# Fitting a nanobody to a Peribacillus POTRA protein

The target is a POTRA domain-containing protein from Peribacillus, and this sequence may be just one domain of it. The site spans helical surfaces, a short piece of strand and nearby loops, including the C-terminal tail.

Target sequence: MNINLEVTLLVNETQVLQKGVFPVNNSRFKENPNKEVALVTSEWIKQLRKKSGFFYEAQIVKVSYDNNEITDIIMESMFFRS

Starting nanobody: QVQLQESGGGLVQAGGSLRLSCAKSGRTSSINVMGWFRQAPGKEREFVAAINLRGGRTNYADSVKGRFTILRDKGMNTAYLQMNSLEPEDTAVYYCAADWVLGSSDDDWDFWGQGTQVTVSS

A model of the two together, with the target as the first chain:
Amino acid sequence: MNINLEVTLLVNETQVLQKGVFPVNNSRFKENPNKEVALVTSEWIKQLRKKSGFFYEAQIVKVSYDNNEITDIIMESMFFRS
Amino acid sequence: QVQLQESGGGLVQAGGSLRLSCAKSGRTSSINVMGWFRQAPGKEREFVAAINLRGGRTNYADSVKGRFTILRDKGMNTAYLQMNSLEPEDTAVYYCAADWVLGSSDDDWDFWGQGTQVTVSS
Repeated sequence: MNINLEVTLLVNETQVLQKGVFPVNNSRFKENPNKEVALVTSEWIKQLRKKSGFFYEAQIVKVSYDNNEITDIIMESMFFRS
Repeated sequence: QVQLQESGGGLVQAGGSLRLSCAKSGRTSSINVMGWFRQAPGKEREFVAAINLRGGRTNYADSVKGRFTILRDKGMNTAYLQMNSLEPEDTAVYYCAADWVLGSSDDDWDFWGQGTQVTVSS
């Protein structure tokens, strides 16, 4: 299935909104949707940094998927890629 | 630029303790996770411990649970690895690592230190 991700980043005092549609792993999403979304978000931000030096030092301000704000959940939890 | 500098390594007898430190410097406000890996001669680098800087939650490799503790300071610029009950098998170069969002059990982390040697004699 797919999710609609929105990430607001702070880059040199400017807020920048990034939007995208991403596939999630169905089994992981059913088990722990916040963890699966955190994994997809982490990978997306890594790709943004690889494609543009502008994002190298970006700070996450807000993360939401499909109208669910999950910023504190993904930034304060120990979700861990394995 | 993000720089990680480890310190606190050295020689210790089995059963002893060491505390490693990793200081991050440069533009580090984007870093959310810090952690430690180690590499013994002839082996692949392996995960040791990680801490979420904002929430303080931790993750440990099974081989060090109960013996090692990862900590952070209030300023969130330094992570520590308290290593107790050291065994000769803990001998390795210990590397600090940092990540934007999530840590990982593999070596796919955004930033790395140069390493500090820990040697445990028996």

Numbering runs sequentially along each chain, with no antibody scheme, and CDR1 to CDR3 are the nanobody's binding loops. All structures and outcomes here are computed, and none has been tested experimentally. Mutations are always in the nanobody, and each mutant is compared with the current lead, initially the starting design.

## 1. What comes of proline in place of Trp100, leucine in place of Val101 and tyrosine in place of Phe111?

Result: Predicted binding is improved, and this CDR3 mutant becomes the current lead. Valine rested on target Ser42, while the longer leucine also reaches Thr41, Ile60, Ile74 and Met75, a largely hydrophobic patch. Tyr111 keeps target Tyr56 and adds a hydrogen bond to Arg49. These gains may outweigh proline's loss of the tryptophan's packing against those two residues.

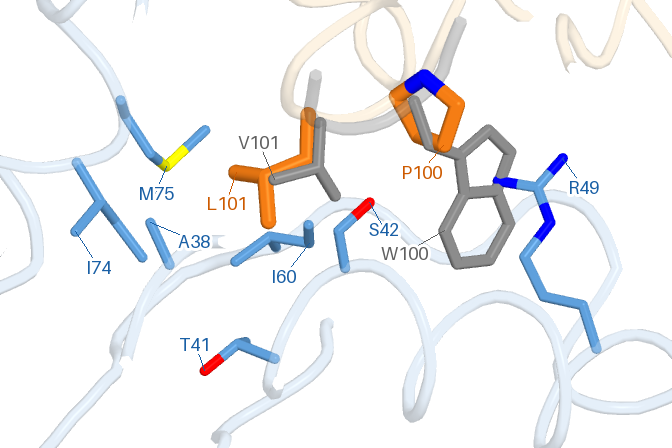
Leu101 and Pro100 near target Ser42, Arg49, Ile60 and Ile74, with old side chains gray, new ones orange and target residues blue. Only one of the repeated predictions is pictured each time, with dashes for its possible hydrogen bonds; the description keeps to bonds found in a majority of the models.

## 2. What about histidine in place of Ser30 and tryptophan in place of Asp110?

Result: Computed binding goes up, and both mutations join the current lead. In CDR1, His30 lies against target Glu57 and Gln59, which serine only grazed. In CDR3, position 110 trades salt bridges with target Lys46 and Arg49 for packing on Ile45 and Arg49, while nanobody Asp106 gains a salt bridge to target Arg81. Either larger ring could help by covering more surface.

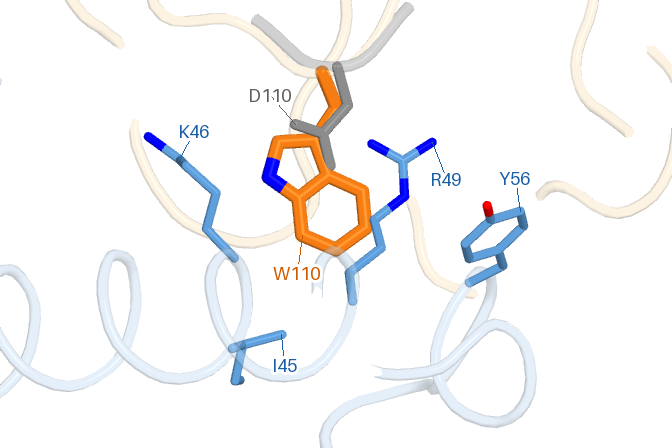
Trp110 beside target Ile45, Lys46 and Arg49.

## 3. How do leucine in place of Ser29, isoleucine in place of Asn32 and isoleucine in place of Ala50 fare?

Result: They are predicted to weaken binding greatly, so the current lead stays. The CDR1 side chains still touch target Gln59 and Met75, respectively, but can no longer hydrogen-bond to them. In CDR2, Ile50 adds target Phe80 to its Met78 contact, while nanobody Asn59 loses Phe80. The added hydrophobic bulk apparently cannot repay the lost bonds.

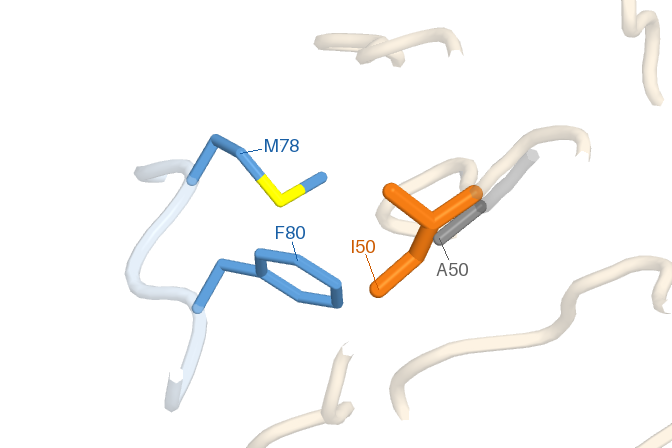
Ile50 with target Met78 and Phe80.

## 4. What happens with glycine in place of Ser29, tyrosine in place of Leu102 and aspartate in place of Ser105?

Result: This mutant is far less likely to bind, by the model. Glycine drops the CDR1 hydrogen bond to target Gln59. In CDR3, leucine nestled against target Ala38, Leu39, Ser42 and Phe79, but tyrosine lies along Ser77 to Phe80, away from that helix. Asp105 loses serine's backbone bond to target Arg81 and finds no stable partner.

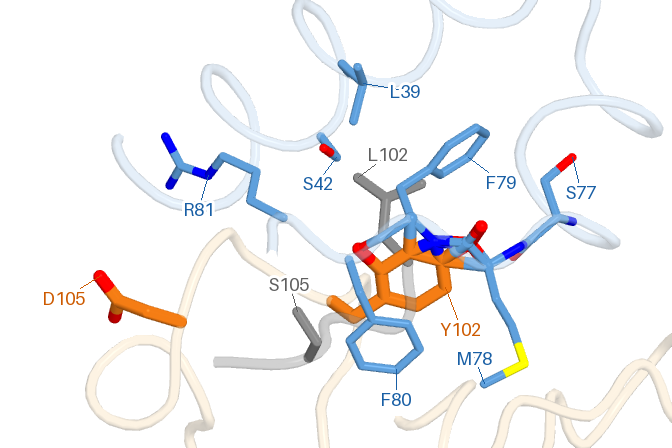
Tyr102 and Asp105 with target Leu39, Ser42 and Ser77 to Arg81.

## 5. What follows from valine in place of Asn32 and threonine in place of Asp106?

Result: Predicted binding is sharply reduced, and the model cannot place the nanobody reliably. In the current lead, CDR1's Asn32 hydrogen-bonds to the target Met75 backbone, and CDR3's Asp106 pairs with target Arg81. Valine lacks the amide and threonine the charge, so either loss could matter.

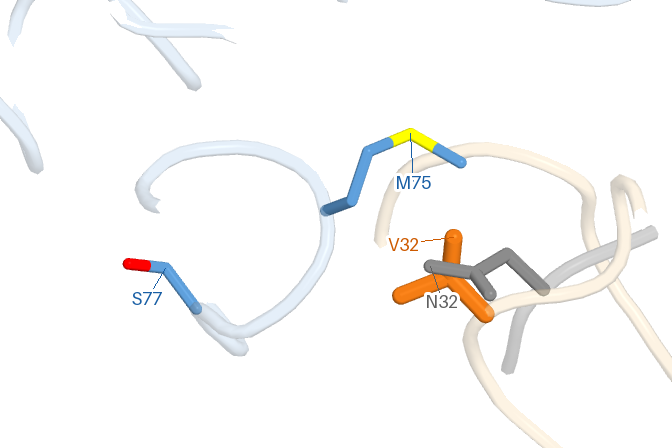
Valine at position 32 near target Met75 and Ser77.

## 6. How about asparagine in place of Asp99, phenylalanine in place of Leu102 and threonine in place of Ser105?

Result: Computed binding goes down steeply for this CDR3 mutant. Phe102 moves onto target Thr41, Ile60 and Ile74, where Leu101 sits in the current lead, suggesting a rearranged loop. Thr105 keeps a bond to target Arg81 but loses the packing on Phe80 and Ser82. Position 99 hardly touches the target either way.

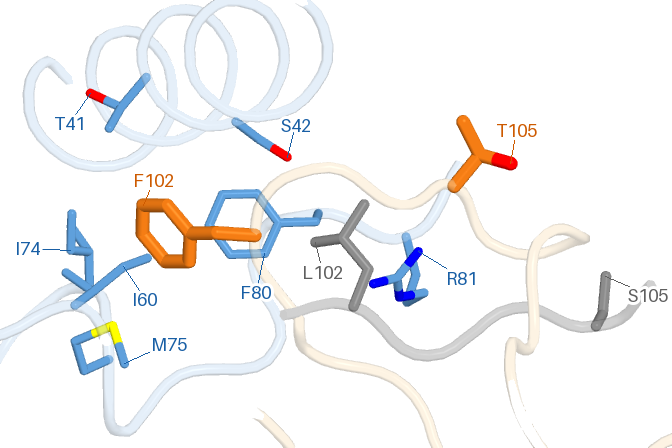
Phe102 and Thr105 near target Ile60, Ile74 and Arg81, with the old nanobody laid onto the new pose.

## 7. What do asparagine in place of Val33 and glutamate in place of Trp110 do?

Result: The pair is predicted to impair binding severely. Glu110 in CDR3 forms a salt bridge with target Arg49 and touches Lys46, but gives up Ile45. Position 33 in CDR1 only brushes target Met78 before and after, although nanobody Arg27 and Asn52 lose hydrogen bonds. The contacts do not single out a cause.

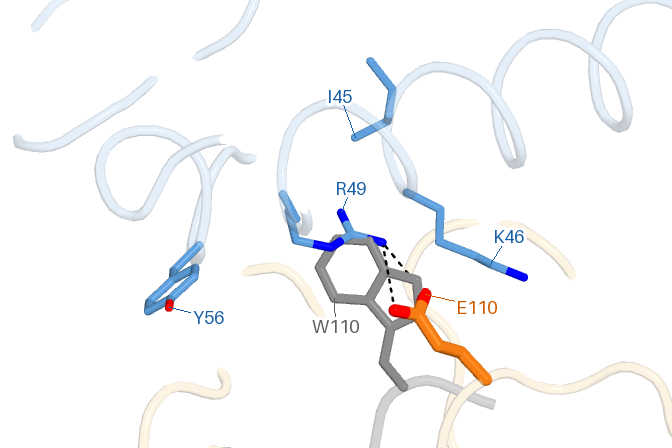
Glu110 among target Ile45, Lys46 and Arg49.

## 8. How do phenylalanine in place of Leu102 and proline in place of Tyr111 turn out?

Result: Predicted binding is greatly reduced by these CDR3 mutations. The nanobody shifts, and Phe102 meets target Leu39 and Met78 without leucine's contacts to Ala38, Ser42 and Phe79. Nanobody Arg27 loses its salt bridge to target Glu57. Tyr111 had only light contacts in the current lead, but proline may distort the loop's base.

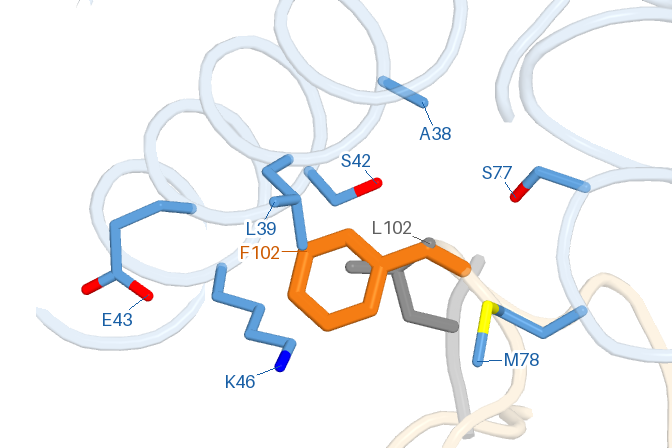
Phe102 near target Leu39, Ser42 and Met78.

## 9. What comes of asparagine in place of Arg54, threonine in place of Ser104 and aspartate in place of Trp110?

Result: Binding is predicted to weaken markedly. In CDR2, neutral Asn54 bonds to the target Met75 backbone but forfeits arginine's salt bridges with Asp72 and Glu76. In CDR3, Thr104 loses serine's hydrogen bond to the target Arg81 backbone, and the backbone bonds from neighboring Gly103 and Ser105 go too. Asp110 only skims target Lys46 and Arg49.

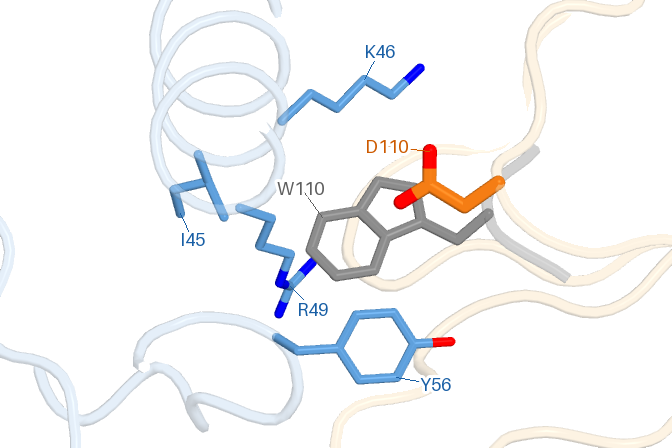
Asp110 near target Ile45, Lys46 and Arg49.

## 10. What about asparagine in place of Ser29, tyrosine in place of Arg57 and glutamate in place of Ser104?

Result: Computed binding drops a long way. Tyr57 in CDR2 gains packing on target Glu76 and Ser77, but Asn29 in CDR1 loses the hydrogen bond to target Gln59. With Glu104, CDR3 positions 103 to 105 all lose their bonds to target Arg81, suggesting that serine's small size lets the backbones meet.

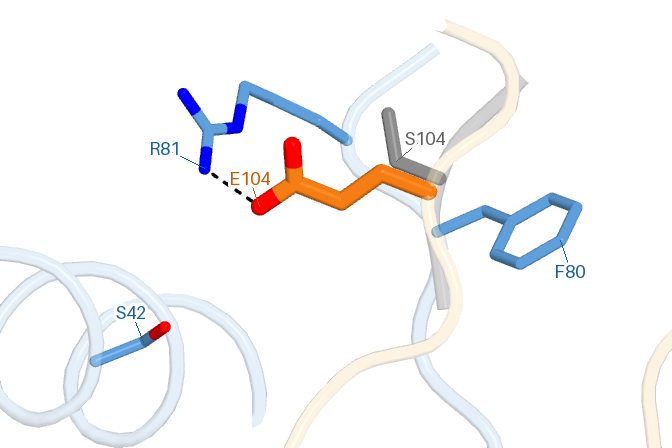
Glu104 with target Ser42, Phe80 and Arg81.

## 11. How do aspartate in place of Asn59 and glycine in place of Ser104 fare?

Result: The model rates this mutant much less likely to bind. Position 59 in CDR2 still touches target Phe80, now putting a charge beside the ring. Gly104 in CDR3 loses both the packing and the hydrogen bond to target Arg81. Small size alone seems insufficient, and serine's hydroxyl probably matters too.

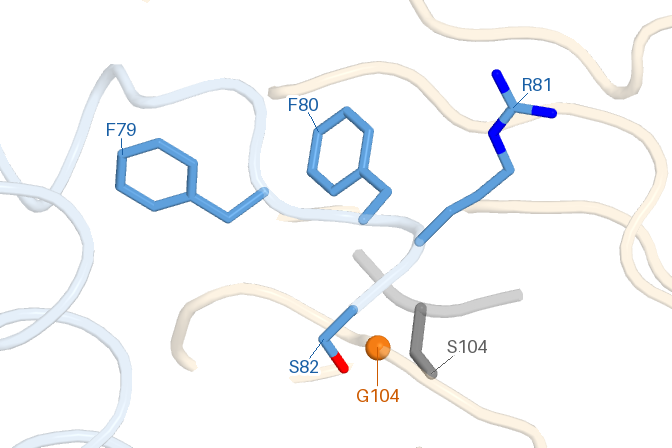
Gly104 beside target Phe79 to Ser82.

## 12. What happens with glutamate in place of Ser104, tyrosine in place of Trp109 and aspartate in place of Trp110?

Result: Predicted binding is heavily reduced for this CDR3 mutant. Glu104 bonds to the backbone of target Phe80 and Arg81, and Asp110 pairs with Lys46 and Arg49, while Tyr109 loses a faint Phe80 contact. Yet nanobody Gly103, Ser105 and Asp106 lose their links to target Arg81, and the new polar contacts seem a poor substitute.

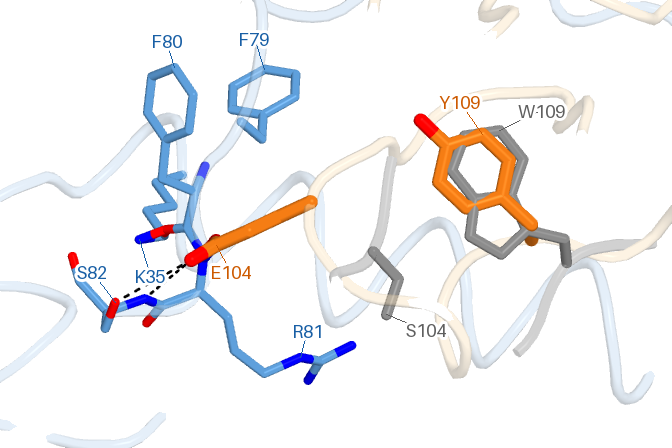
Glu104 and Tyr109 with target Phe79 to Ser82.

## 13. What follows from glutamate in place of Arg27, isoleucine in place of Val33 and aspartate in place of Ser105?

Result: These mutations are predicted to impair binding substantially. In CDR1, Glu27 turns a salt bridge with target Glu57 into a likely repulsion, while Ile33 gains packing on target Met78. Asp105 in CDR3 keeps target Phe80 but loses the backbone bond to Arg81, which also parts from nanobody Asp106.

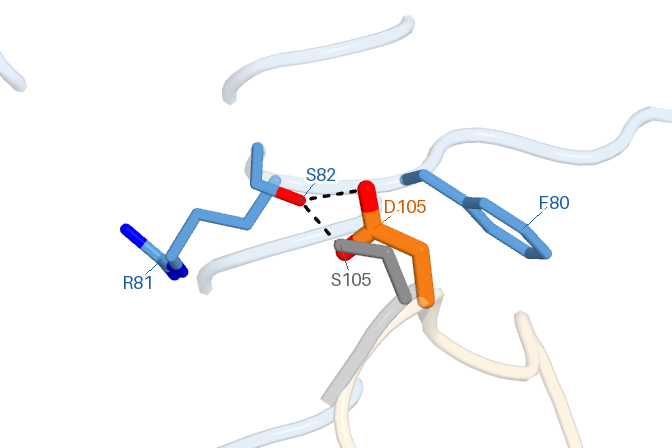
Asp105 alongside target Phe80, Arg81 and Ser82.

## 14. What do glycine in place of Leu101, aspartate in place of Leu102 and tyrosine in place of Ser104 do?

Result: Computed binding falls sharply. With both CDR3 leucines gone, the nanobody sits differently. Gly101 has no side chain for target Ile60 and Ile74, Asp102 turns to target Arg49, and Tyr104 leaves target Arg81 for Leu39 and Ser42. The lost hydrophobic anchoring plausibly contributes.

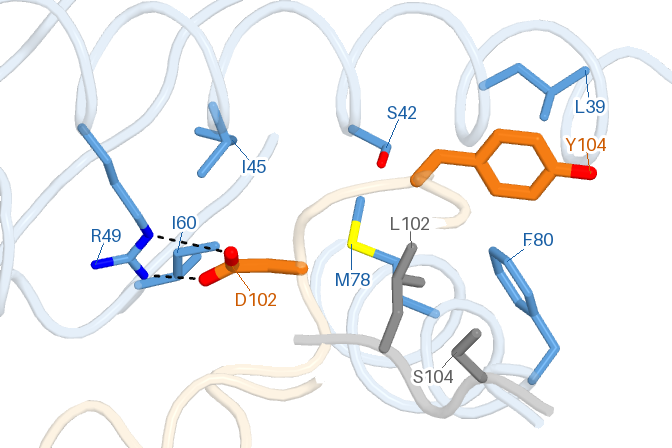
Asp102 and Tyr104 near target Leu39, Ser42 and Arg49, with the old nanobody laid onto the new pose.

## 15. How about tyrosine in place of Asn52, methionine in place of Arg54 and isoleucine in place of Leu102?

Result: The mutant is far less likely to bind, by the model, which finds no dependable arrangement. CDR2 loses the groups that bonded to the backbone of target Met75 and Ser77 and paired with Asp72 and Glu76. Isoleucine may also fit CDR3's helix contact poorly, but these effects cannot be separated.

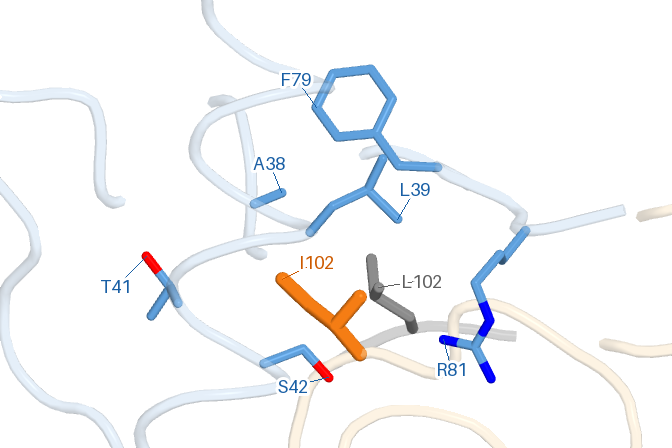
Ile102 near target Leu39, Ser42 and Phe79, with the mutant laid onto the current lead's pose.

## 16. How do leucine in place of Ala50 and aspartate in place of Ser104 turn out?

Result: Predicted binding is much reduced. Position 50 in CDR2 swaps target Met78 for Phe80. Asp104 in CDR3 gains a salt bridge with target Arg81 but approaches negatively charged Glu43. Both serine's hydrogen bond and Gly103's backbone bond to Arg81 disappear, so pairing with that charge is apparently not enough.

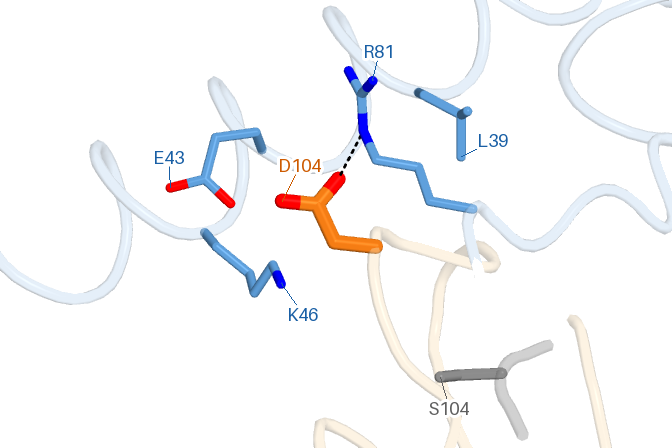
Asp104 with target Glu43, Lys46 and Arg81.

## 17. What comes of asparagine in place of Leu102 and glutamate in place of Tyr111?

Result: This CDR3 pair is predicted to weaken binding considerably. Glu111 bonds to target Arg49 and Tyr56, but polar Asn102 only brushes the surface that leucine packed against. Nanobody Gly103 and Ser104 lose their bonds to target Arg81, hinting that leucine helps position them.

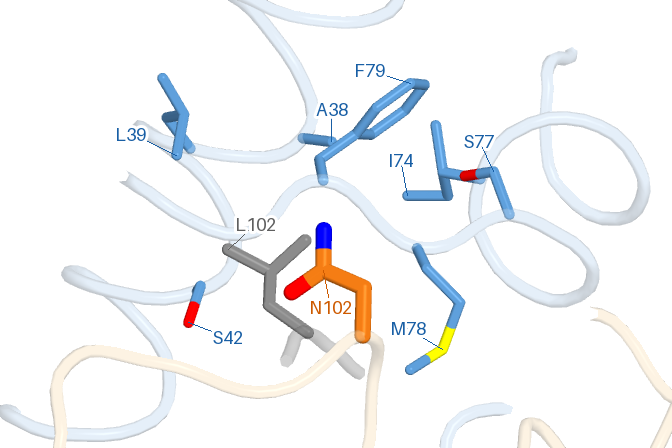
Asn102 near target Ala38, Leu39, Ser42 and Phe79.

## 18. What about leucine in place of Asn52 and glutamate in place of Trp110?

Result: Predicted binding is essentially unchanged, so the current lead stays. The nanobody shifts, and Leu52 in CDR2 trades hydrogen bonds to the target backbone for packing on Met75, Glu76 and Phe79. Glu110 in CDR3 bonds to target Arg49 and Tyr56. New packing on target Phe79, also from nanobody Val33 and Ala50, may offset the losses.

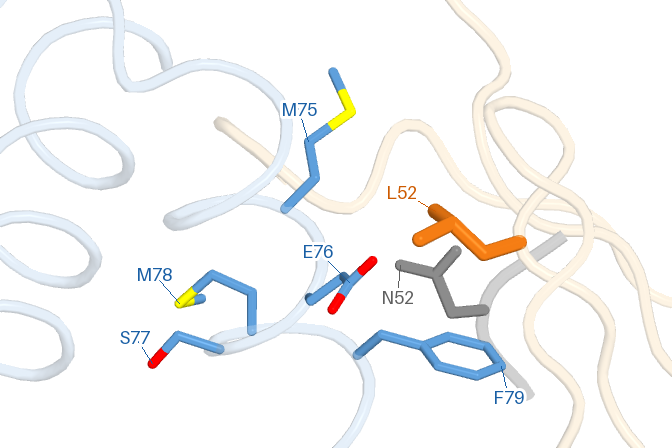
Leu52 beside target Met75, Glu76 and Phe79.

## 19. What happens with valine in place of Leu101 and phenylalanine in place of Tyr111?

Result: Computed binding goes down sharply when these CDR3 positions revert to their starting residues. The nanobody shifts, Val101 meets target Lys46 instead of Ile60 and Ile74, and nanobody Asn32 loses target Met75. Position 111 touches the target only lightly either way, so leucine's lost reach is the likelier cause, though this is unproven.

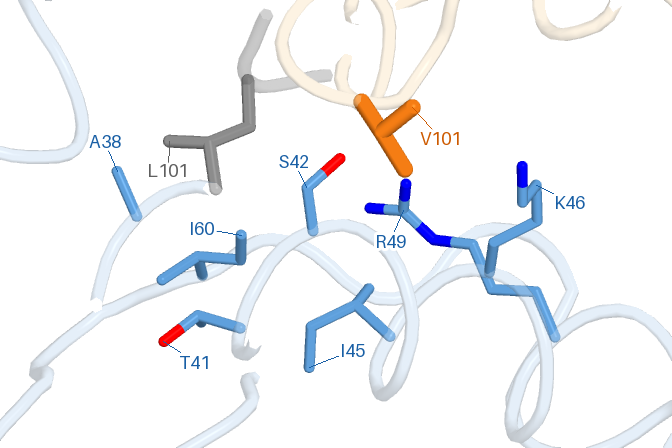
Val101 with target Ser42, Lys46 and Ile60.

## What this target wants

The best design overall is mutant 2, carrying His30, Pro100, Leu101, Trp110 and Tyr111. Its interface is modelled confidently, and its predicted binding is far better than the starting design's.

Final sequence: QVQLQESGGGLVQAGGSLRLSCAKSGRTSHINVMGWFRQAPGKEREFVAAINLRGGRTNYADSVKGRFTILRDKGMNTAYLQMNSLEPEDTAVYYCAADPLLGSSDDDWWYWGQGTQVTVSS

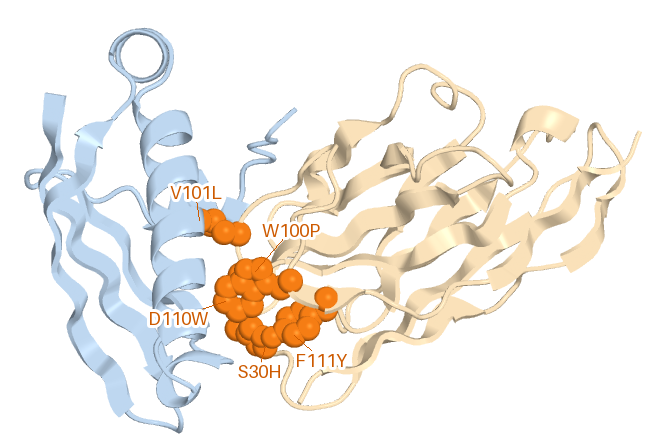
The final complex, with the target pale blue, the nanobody pale orange and side chains that differ from the start as orange spheres.

Because mutations came in groups, lessons about single positions are inferences. The predictions favor leucines at nanobody positions 101 and 102, the first reaching target Ile60 and Ile74 and the second resting on Ala38, Leu39, Ser42 and Phe79. They also favor Gly103, Ser104 and Ser105 for hydrogen bonding to the target Arg81 backbone, with Asp106 and Asp108 meeting its charge.

Around this core, the model favors Arg27 opposite target Glu57, Arg54 opposite Asp72 and Glu76, and hydrogen-bonding side chains at 29 and 32 for target Gln59 and Met75. His30 and Trp110 add ring packing, and a small Ala50 sits against target Met78. Positions 52 and 110 show some latitude, tolerating leucine and glutamate together.

The predictions argue against shrinking Leu101, replacing Leu102 with aromatic or polar residues, changing Ser104 or Ser105, and placing an acid beside target Glu57 or Glu43 through a new mutation. Above all, they disfavor gaining a salt bridge at the expense of the backbone bonds to the target's tail.